Biochemist: The target is the PolC-type DNA polymerase III from Corynebacterium.

Its sequence is: MFGLFQSKPKPTGALAQMPPWPAPSTPLDQLNLLAVDIETTGFDAKRDHLISIGWVPINGGEIQLSGAGYTVVKSEHTVGESATIHQLTDAMVAQGLEQQAALEAFLAALESRVLLAHFASLETSFLDVLCQKYFNAPLRAPVVDTFALERRHMERMGTYPRGEDLRLARVRERYGLPWYGNHNALSDALACAELYLALRVHTKANTLKALHNSQP

The starting minibinder is: MVDYRRYKTPTDAIEALRDSPELREQLGQPDPPPPDAPPELREELRERWMEASFDFLLEWYDERFR

A model of the two together, with the target as the first chain:
């Protein structure tokens, strides 16, 4: 319909080359996801900067650690700040990527996968801005949000949680999941992946579409 | 009292928090980190701002869905 009056911008580059997203009818035991966490200078995708991205793939019911990734992102505004951090370790300097290169590495990991995150609107806000900047379109990936899933589960069980009860660490504690001492984007992406698998035990949804049709 | 329902998206809510010293004072929240903060303080100031910002987003979420 939109093509009749004004075409949406077509994605370019790496985003244009993305394969199809998982279909809504995909059974959960065949669903591939990428758990994602980001570190930023704040939560305003228009004004704040992406510092790092971490990701952990899930194939059906299994975490695929061999496909996990983590990258520090360089920017013009953090070159001086990166130089201060660089005095801490040379390895951190060597791992920093330019913003577009970091985005491309992430997109390669996301191919044919649902984006999985805890309070996912933060991740998608930053990723959409970057995709628009470098590839002329927002990401448009299908999304599963463990914050929203846990809230819906608790409400179905007659509990009405406050947002504080839904922080990643709090939900993980309720499910008996281990505490990780490291709090970087990779460890938090892993934490989200593990939480998703725990949440799946309690869902009656059998497909991606059924999972999405749950209300917040 | 803050009327969280005036903010349509998380980005709208955070922009309001960032752009209104009056709102931050009312909530007892820190200011955003200054761009020229001493290097040794930058991580601490960022963490405090992130914590305060996320607390505000949790209240926004609760009020929109309660």
């Amino acid at each position: 319909m939109f093509g009749l009056f004004q075409s949406k911008p077509k994605p370019t580059g790496a985003l244009a080359q993305m394969p199809p997203w998982p279909a809504p009818s995909t059974p959960l035991d065949q669903l591939n996801l990428l758990a994602v966490d980001i570190e930023t200078t704040g939560f305003d995708a228009k004004r704040d900067h992406l510092i790092s991205i971490g990701w952990v793939p899930i194939n059906g019911g299994e975490i695929q650690l061999s496909g996990a990734g983590y990258t520090v992102v360089k920017s013009e505004h953090t070159v001086g700040e990166s130089a201060t951090i660089h005095q801490l370790t040379d390895a951190m300097v060597a791992q920093g990527l330019e913003q577009q290169a970091a985005l491309e590495a992430f997109l390669a990991a996301l191919e044919s996968r649902v984006l999985l995150a805890h309070f996912a609107s933060l991740e998608t806000s930053f990723l959409d801005v970057l995709c628009q900047k470098y590839f002329n379109a927002p990401l448009r990936a299908p999304v599963v949000d463990t914050f929203a899933l846990e809230r819906r589960h608790m409400e179905r069980m007659g509990t009405y949680p406050r947002g504080e009860d839904l922080r990643l660490a709090r939900v993980r504690e309720r499910y008996g999941l281990p505490w990780y001492g490291n709090h970087n984007a990779l460890s938090d992406a892993l934490a989200c992946a593990e939480l998703y698998l725990a949440l799946r035990v309690h869902t009656k949804a059998n497909t991606l579409k059924a999972l999405h049709n749950s209300q917040p | 009292m803050v009327d969280y329902r005036r903010y349509k998206t998380p980005t709208d809510a955070i922009e309001a928090l960032r752009d209104s010293p009056e709102l931050r004072e009312q909530l007892g929240q820190p200011d955003p980190p200054p761009p020229d903060a001493p290097p040794e303080l930058r991580e601490e100031l960022r963490e405090r701002w992130m914590e305060a910002s996320f607390d505000f987003l949790l209240e926004w979420y609760d009020e929109r869905f309660r």

Structural biologist: Every structure and every effect on binding here is a computational prediction, not a measurement.

Biochemist: What happens when binder Arg42, in helix 3, changes to Tyr?

Structural biologist: The edit is expected to enhance affinity. Arginine only grazes target Glu81 and Thr84, and tyrosine only grazes Thr41 and Thr84, so these contacts don't explain the gain. This design becomes the template, the best so far, on which further edits are made.

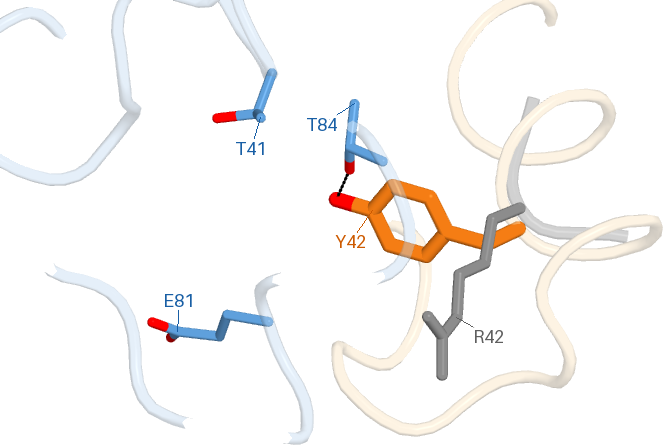
Arg42 to Tyr beside target Thr41, Glu81 and Thr84, with the old side chain gray, the new one orange and target residues blue. Dashes in these pictures mark polar contacts in a single prediction; the discussion ignores those that don't recur across predictions.

Biochemist: And Leu57 to Met, further along that helix?

Structural biologist: It is expected to reduce affinity. Leucine rests against target Leu122, while methionine meets Phe43 and Phe119 instead. A branched side chain may fit this hydrophobic patch better than a flexible one.

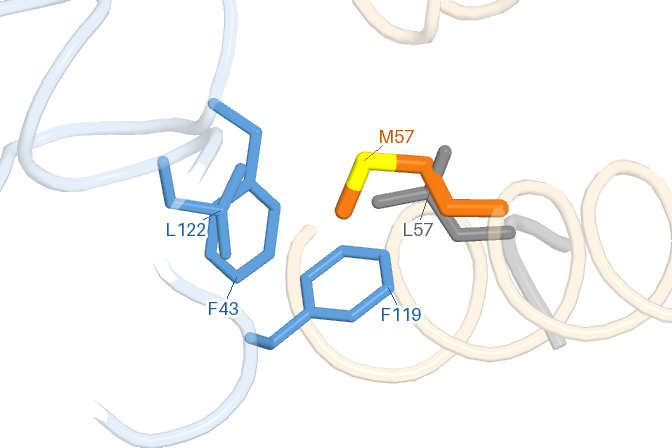
Leu57 to Met, with target Phe43, Phe119 and Leu122.

Biochemist: What about Asp62 to Asn, near the end of helix 3?

Structural biologist: Reduced affinity is expected. Aspartate forms a salt bridge with target Arg162 and a hydrogen bond to the Gly163 backbone. Neutral asparagine bonds to the target's Pro161 backbone instead, which in this template may not repay the lost charge pair.

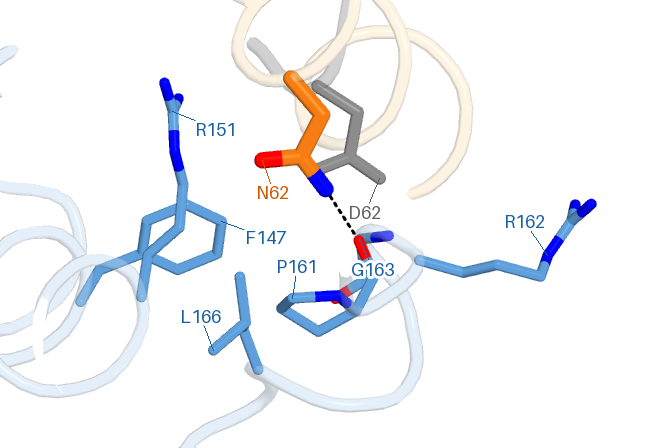
Asp62 to Asn near target Pro161, Arg162 and Gly163, with the old binder laid onto the new pose.

Biochemist: How does Asp55 to Tyr, in the same helix, fare?

Structural biologist: That is expected to reduce affinity sharply. Tyrosine lies against target Glu164 and hydrogen-bonds to Arg167, but aspartate's salt bridge to that arginine is gone. Binder Phe54 and Leu57 also lose target Leu122, so both charge pairing and packing probably suffer.

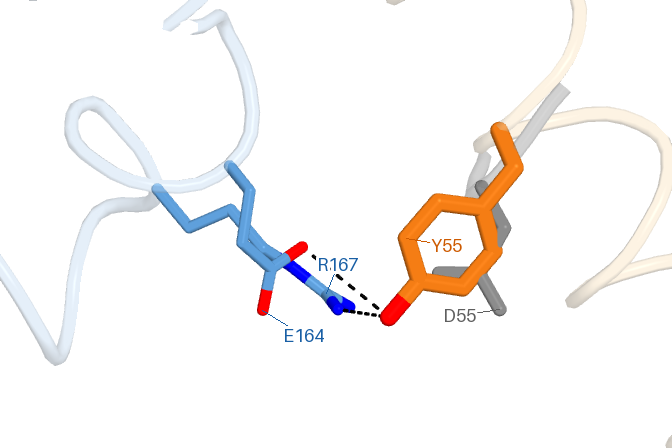
Asp55 to Tyr, with target Glu164 and Arg167.

Biochemist: And Arg46 to Val, earlier in helix 3?

Structural biologist: Expect it to reduce affinity. Valine still touches target Thr41, but its side chain cannot replace arginine's hydrogen bond to the Thr40 backbone, a plausible source of the loss.

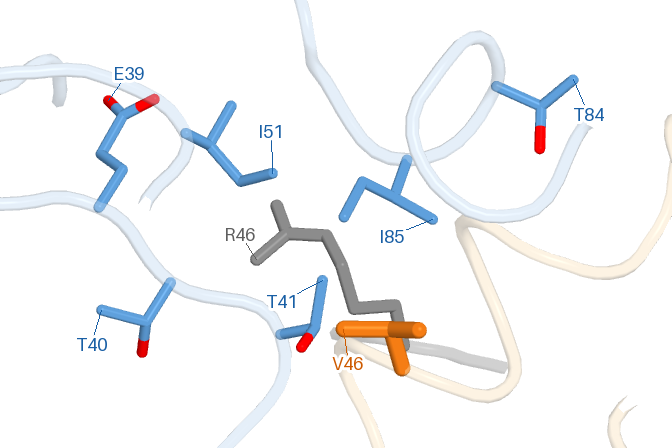
Arg46 to Val near target Thr40, Thr41 and Ile85.

Biochemist: Suppose a design combines Arg46 to Gln with Asp62 to Tyr.

Structural biologist: Together they are expected to reduce affinity. Glutamine loses the bond to target Thr40 and only brushes Thr41. Tyrosine trades the salt bridge with target Arg162 for contacts with Phe147, Arg151, Pro161 and Leu166. The binder also shifts, losing salt bridges to target Arg47 and Asp48. This design alone cannot separate the two edits.

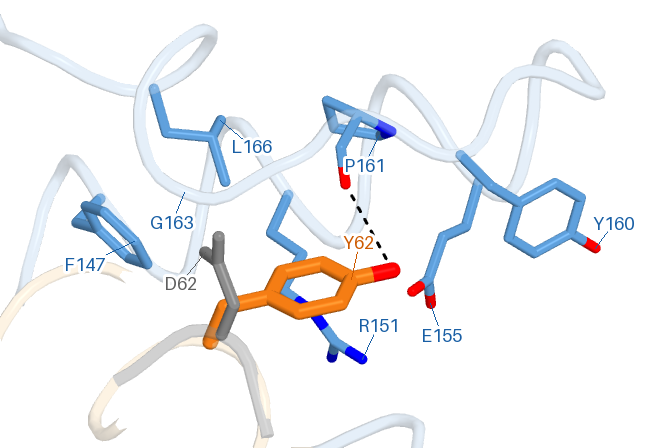
Asp62 to Tyr near target Phe147, Arg151, Pro161 and Leu166, with the old binder laid onto the new pose.

Biochemist: What does Arg46 to Gln do alone?

Structural biologist: Predicted affinity is about unchanged, and the template keeps arginine. Glutamine bonds to the target backbone at Thr41 rather than Thr40, so a hydrogen-bond donor may suffice here. That points to Tyr62 as the likelier liability in the pair.

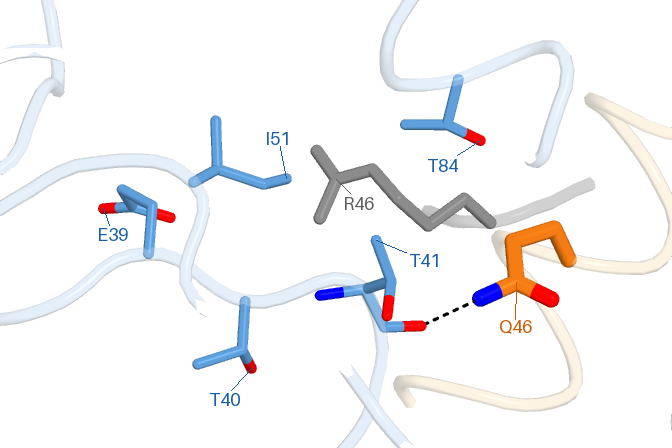
Arg46 to Gln near target Thr40 and Thr41.

Biochemist: What about Tyr61 to Phe, late in helix 3?

Structural biologist: Removing the hydroxyl is expected to reduce affinity. The ring keeps target Phe147 and Arg151 and adds Phe119, so local contacts offer no clear reason. Farther away, binder Arg46 loses its hold on target Thr40 and Thr41.

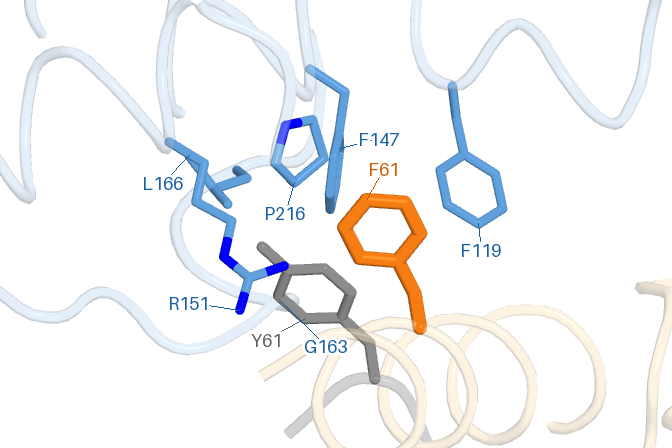
Tyr61 to Phe near target Phe119, Phe147 and Arg151.

Biochemist: And Tyr61 to Asp?

Structural biologist: This edit is expected to enhance affinity, and it joins Tyr42 in the template. Where tyrosine leans on target Phe147 and Arg151, aspartate touches Phe119 and forms a salt bridge with Arg151, suggesting that this spot suits a negative charge. Binder Pro10 also gains contact with target Ser121 and Leu122.

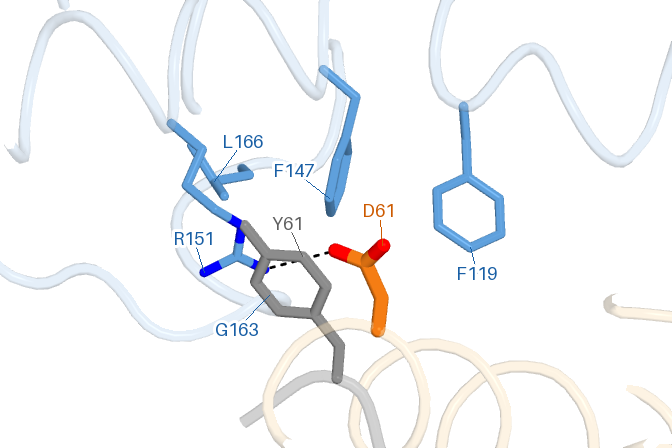
Tyr61 to Asp near target Phe119, Phe147 and Arg151.

Biochemist: In helix 1, what does Pro10 to His do?

Structural biologist: It is expected to reduce affinity. Histidine keeps proline's contacts with target Ser121 and Leu122, adding hydrogen bonds to Ser121 and the Phe43 backbone. However, binder Met50 loses target Thr41 and binder Phe54 loses target Leu122, which may outweigh the new bonds.

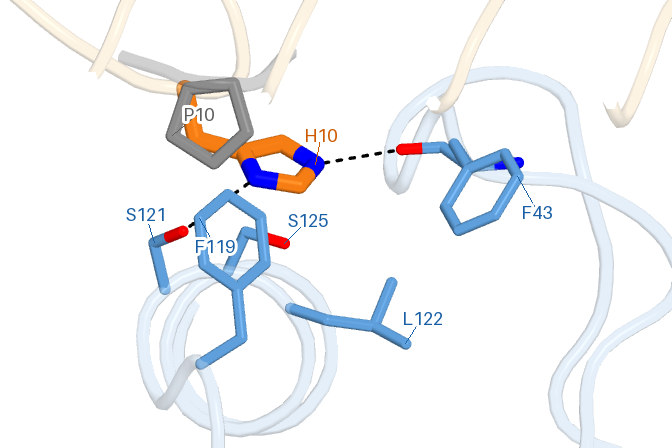
Pro10 to His near target Phe43, Ser121 and Leu122.

Biochemist: How does Leu57 to Met fare on the current template?

Structural biologist: Again, reduced affinity is expected. Leucine now reaches target Phe43, Phe119 and Leu122, while methionine reaches only the two rings. Losing Leu122 in both settings strengthens the case for leucine's shape.

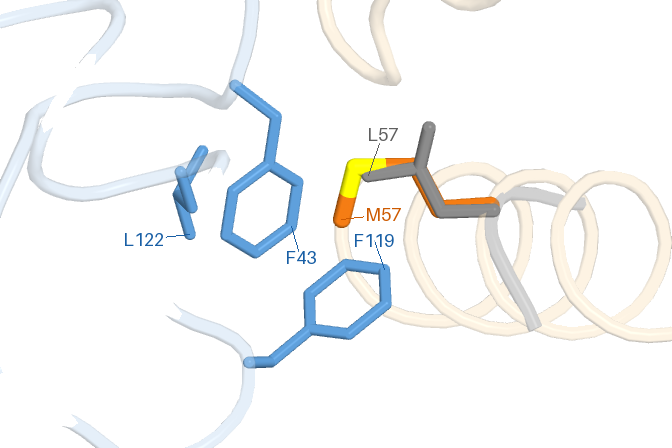
Leu57 to Met, with target Phe43, Phe119 and Leu122.

Biochemist: And Pro10 to Ala?

Structural biologist: Alanine is expected to reduce affinity. It only skims target Ser121 and Ser125, whereas proline nestles against Ser121 and Leu122. Taken with histidine, this suggests that proline's compact, rigid ring suits the site.

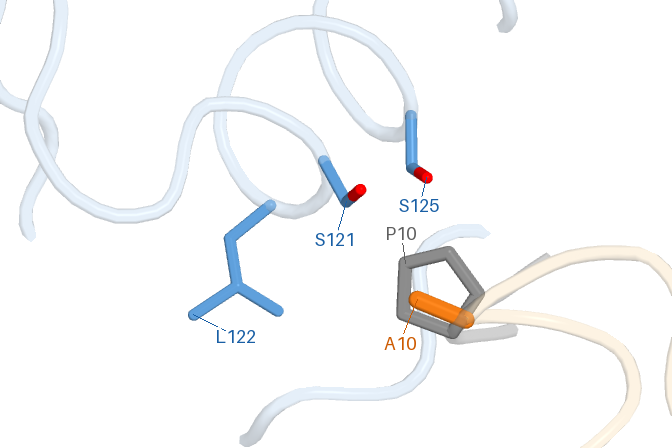
Pro10 to Ala, with target Ser121, Leu122 and Ser125.

Biochemist: Back in helix 3, what about Asp62 to Glu?

Structural biologist: The longer acid is expected to reduce affinity. It keeps the salt bridge to target Arg162 but loses aspartate's bridge to Arg151 and bond to the Gly163 backbone. Geometry appears to matter beyond charge.

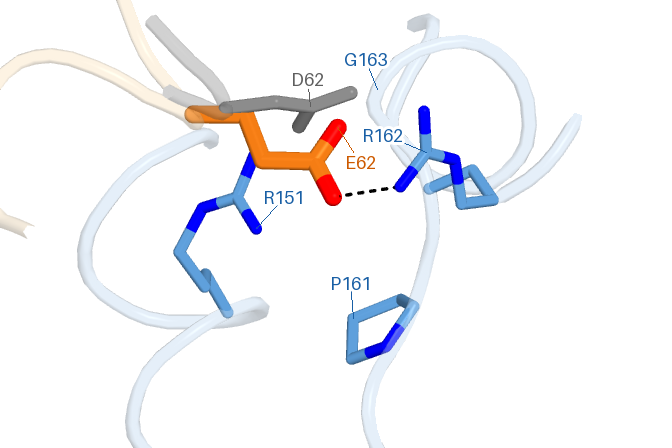
Asp62 to Glu near target Arg151, Arg162 and Gly163.

Biochemist: What follows from Phe54 to Val, in the middle of that helix?

Structural biologist: A large reduction in affinity is expected. Phenylalanine spans target Phe43, Phe119, Leu122 and Arg167. Valine reaches only Phe43, probably leaving the center of the interface underfilled.

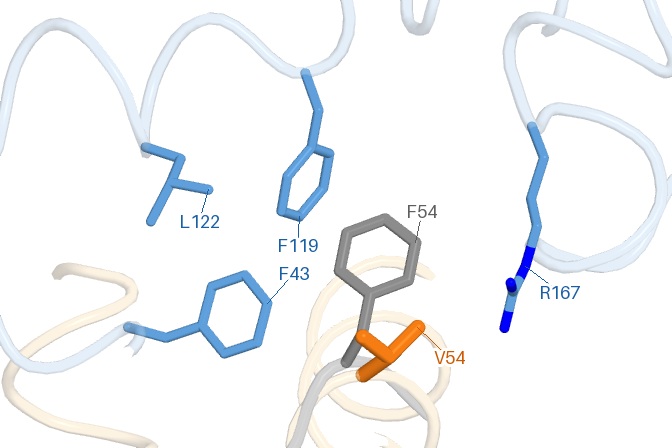
Phe54 to Val, with target Phe43, Phe119, Leu122 and Arg167.

Biochemist: And Phe54 to Tyr together with Asp62 to Asn?

Structural biologist: The pair is expected to enhance affinity, and both enter the template. Tyrosine keeps a ring against target Phe43, Phe119 and Arg167, though not Leu122. Asparagine gives up the salt bridges to target Arg151 and Arg162, settles against Phe147 and Gly163, and bonds to the Pro161 backbone. Asparagine alone is unfavorable on the earlier template, but binder positions 54 and 61 both differ now, so neither edit can take the credit.

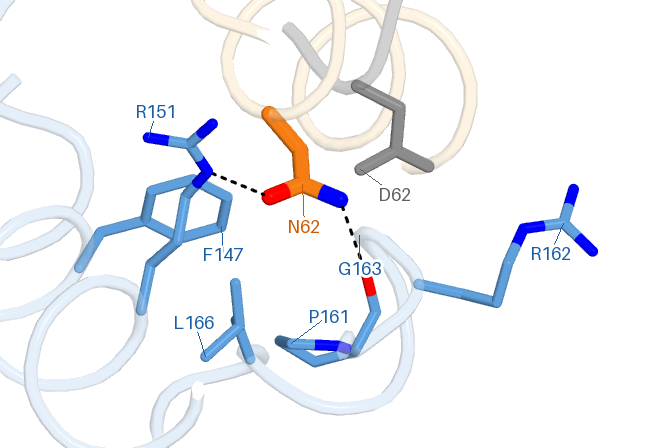
Asp62 to Asn near target Phe147, Arg151, Pro161, Arg162 and Gly163.

Biochemist: What about Tyr54 to Met with Glu59 to Met, both in helix 3?

Structural biologist: These edits are expected to reduce affinity. Met54 keeps target Phe43 and Phe119 but loses Arg167. Met59 barely reaches target Gly163, giving up glutamate's bond to that backbone and its salt bridge with Arg162. Either loss could be responsible.

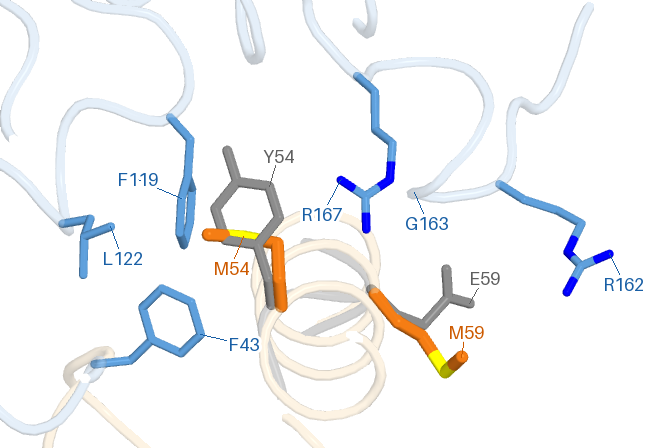
Tyr54 to Met and Glu59 to Met near target Phe43, Phe119, Arg162, Gly163 and Arg167.

Biochemist: And Glu15 to Asp in helix 1, with Glu51 to Lys in helix 3?

Structural biologist: This combination is expected to reduce affinity greatly. Asp15 keeps the salt bridge to target Lys46 and stays near the like-charged Asp44, but no longer packs against it. Glu51 has little contact with target Arg167, whereas lysine places a positive charge close by. Repulsion may contribute, though neither edit is isolated.

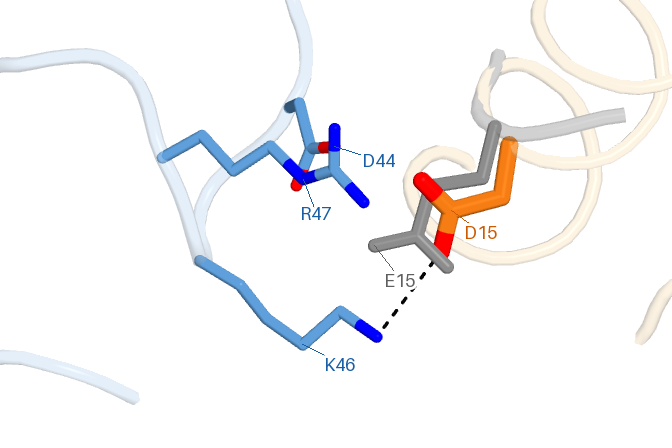
Glu15 to Asp, with target Asp44, Lys46 and Arg47.

Biochemist: Which design is best overall?

Structural biologist: The one carrying Arg42 to Tyr, Phe54 to Tyr, Tyr61 to Asp and Asp62 to Asn. Together these are expected to enhance affinity greatly over the start, and the interface is predicted with confidence.

Its sequence is: MVDYRRYKTPTDAIEALRDSPELREQLGQPDPPPPDAPPELYEELRERWMEASYDFLLEWDNERFR

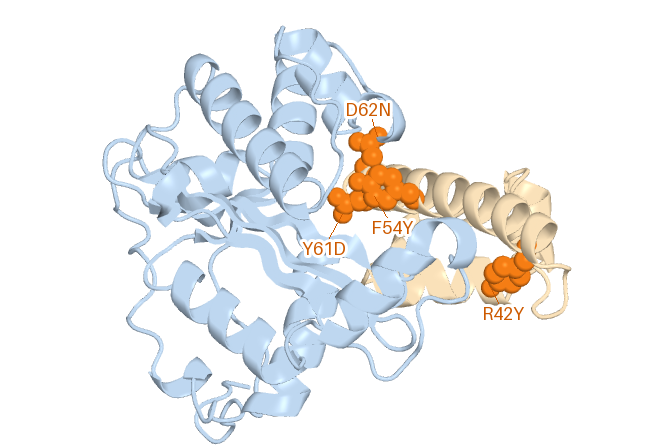
The final complex, with the target pale blue, the binder pale orange and side chains that differ from the start as orange spheres.

Biochemist: So what does this target want from a binder?

Structural biologist: The predictions favor a hydrophobic center on target Phe43 and Phe119, with an aromatic ring at binder position 54 and leucine at 57. Around it, they favor acids facing the target's arginines: Asp55 for Arg167 and probably Glu59 for Arg162. Aspartate is also preferred at 61, although its bridge to target Arg151 is absent from the final design.

Binder position 62 suits a short polar side chain, aspartate or asparagine depending on its neighbors. Position 46 suits a hydrogen-bond donor that reaches the target backbone, 10 suits proline, and 42 prefers tyrosine to arginine for unclear reasons.

The predictions argue against shrinking the side chain at 54, replacing the acid at 55 with a bulky ring, using methionine at 57, lengthening the side chain at 62 and, more tentatively, placing positive charge beside target Arg167.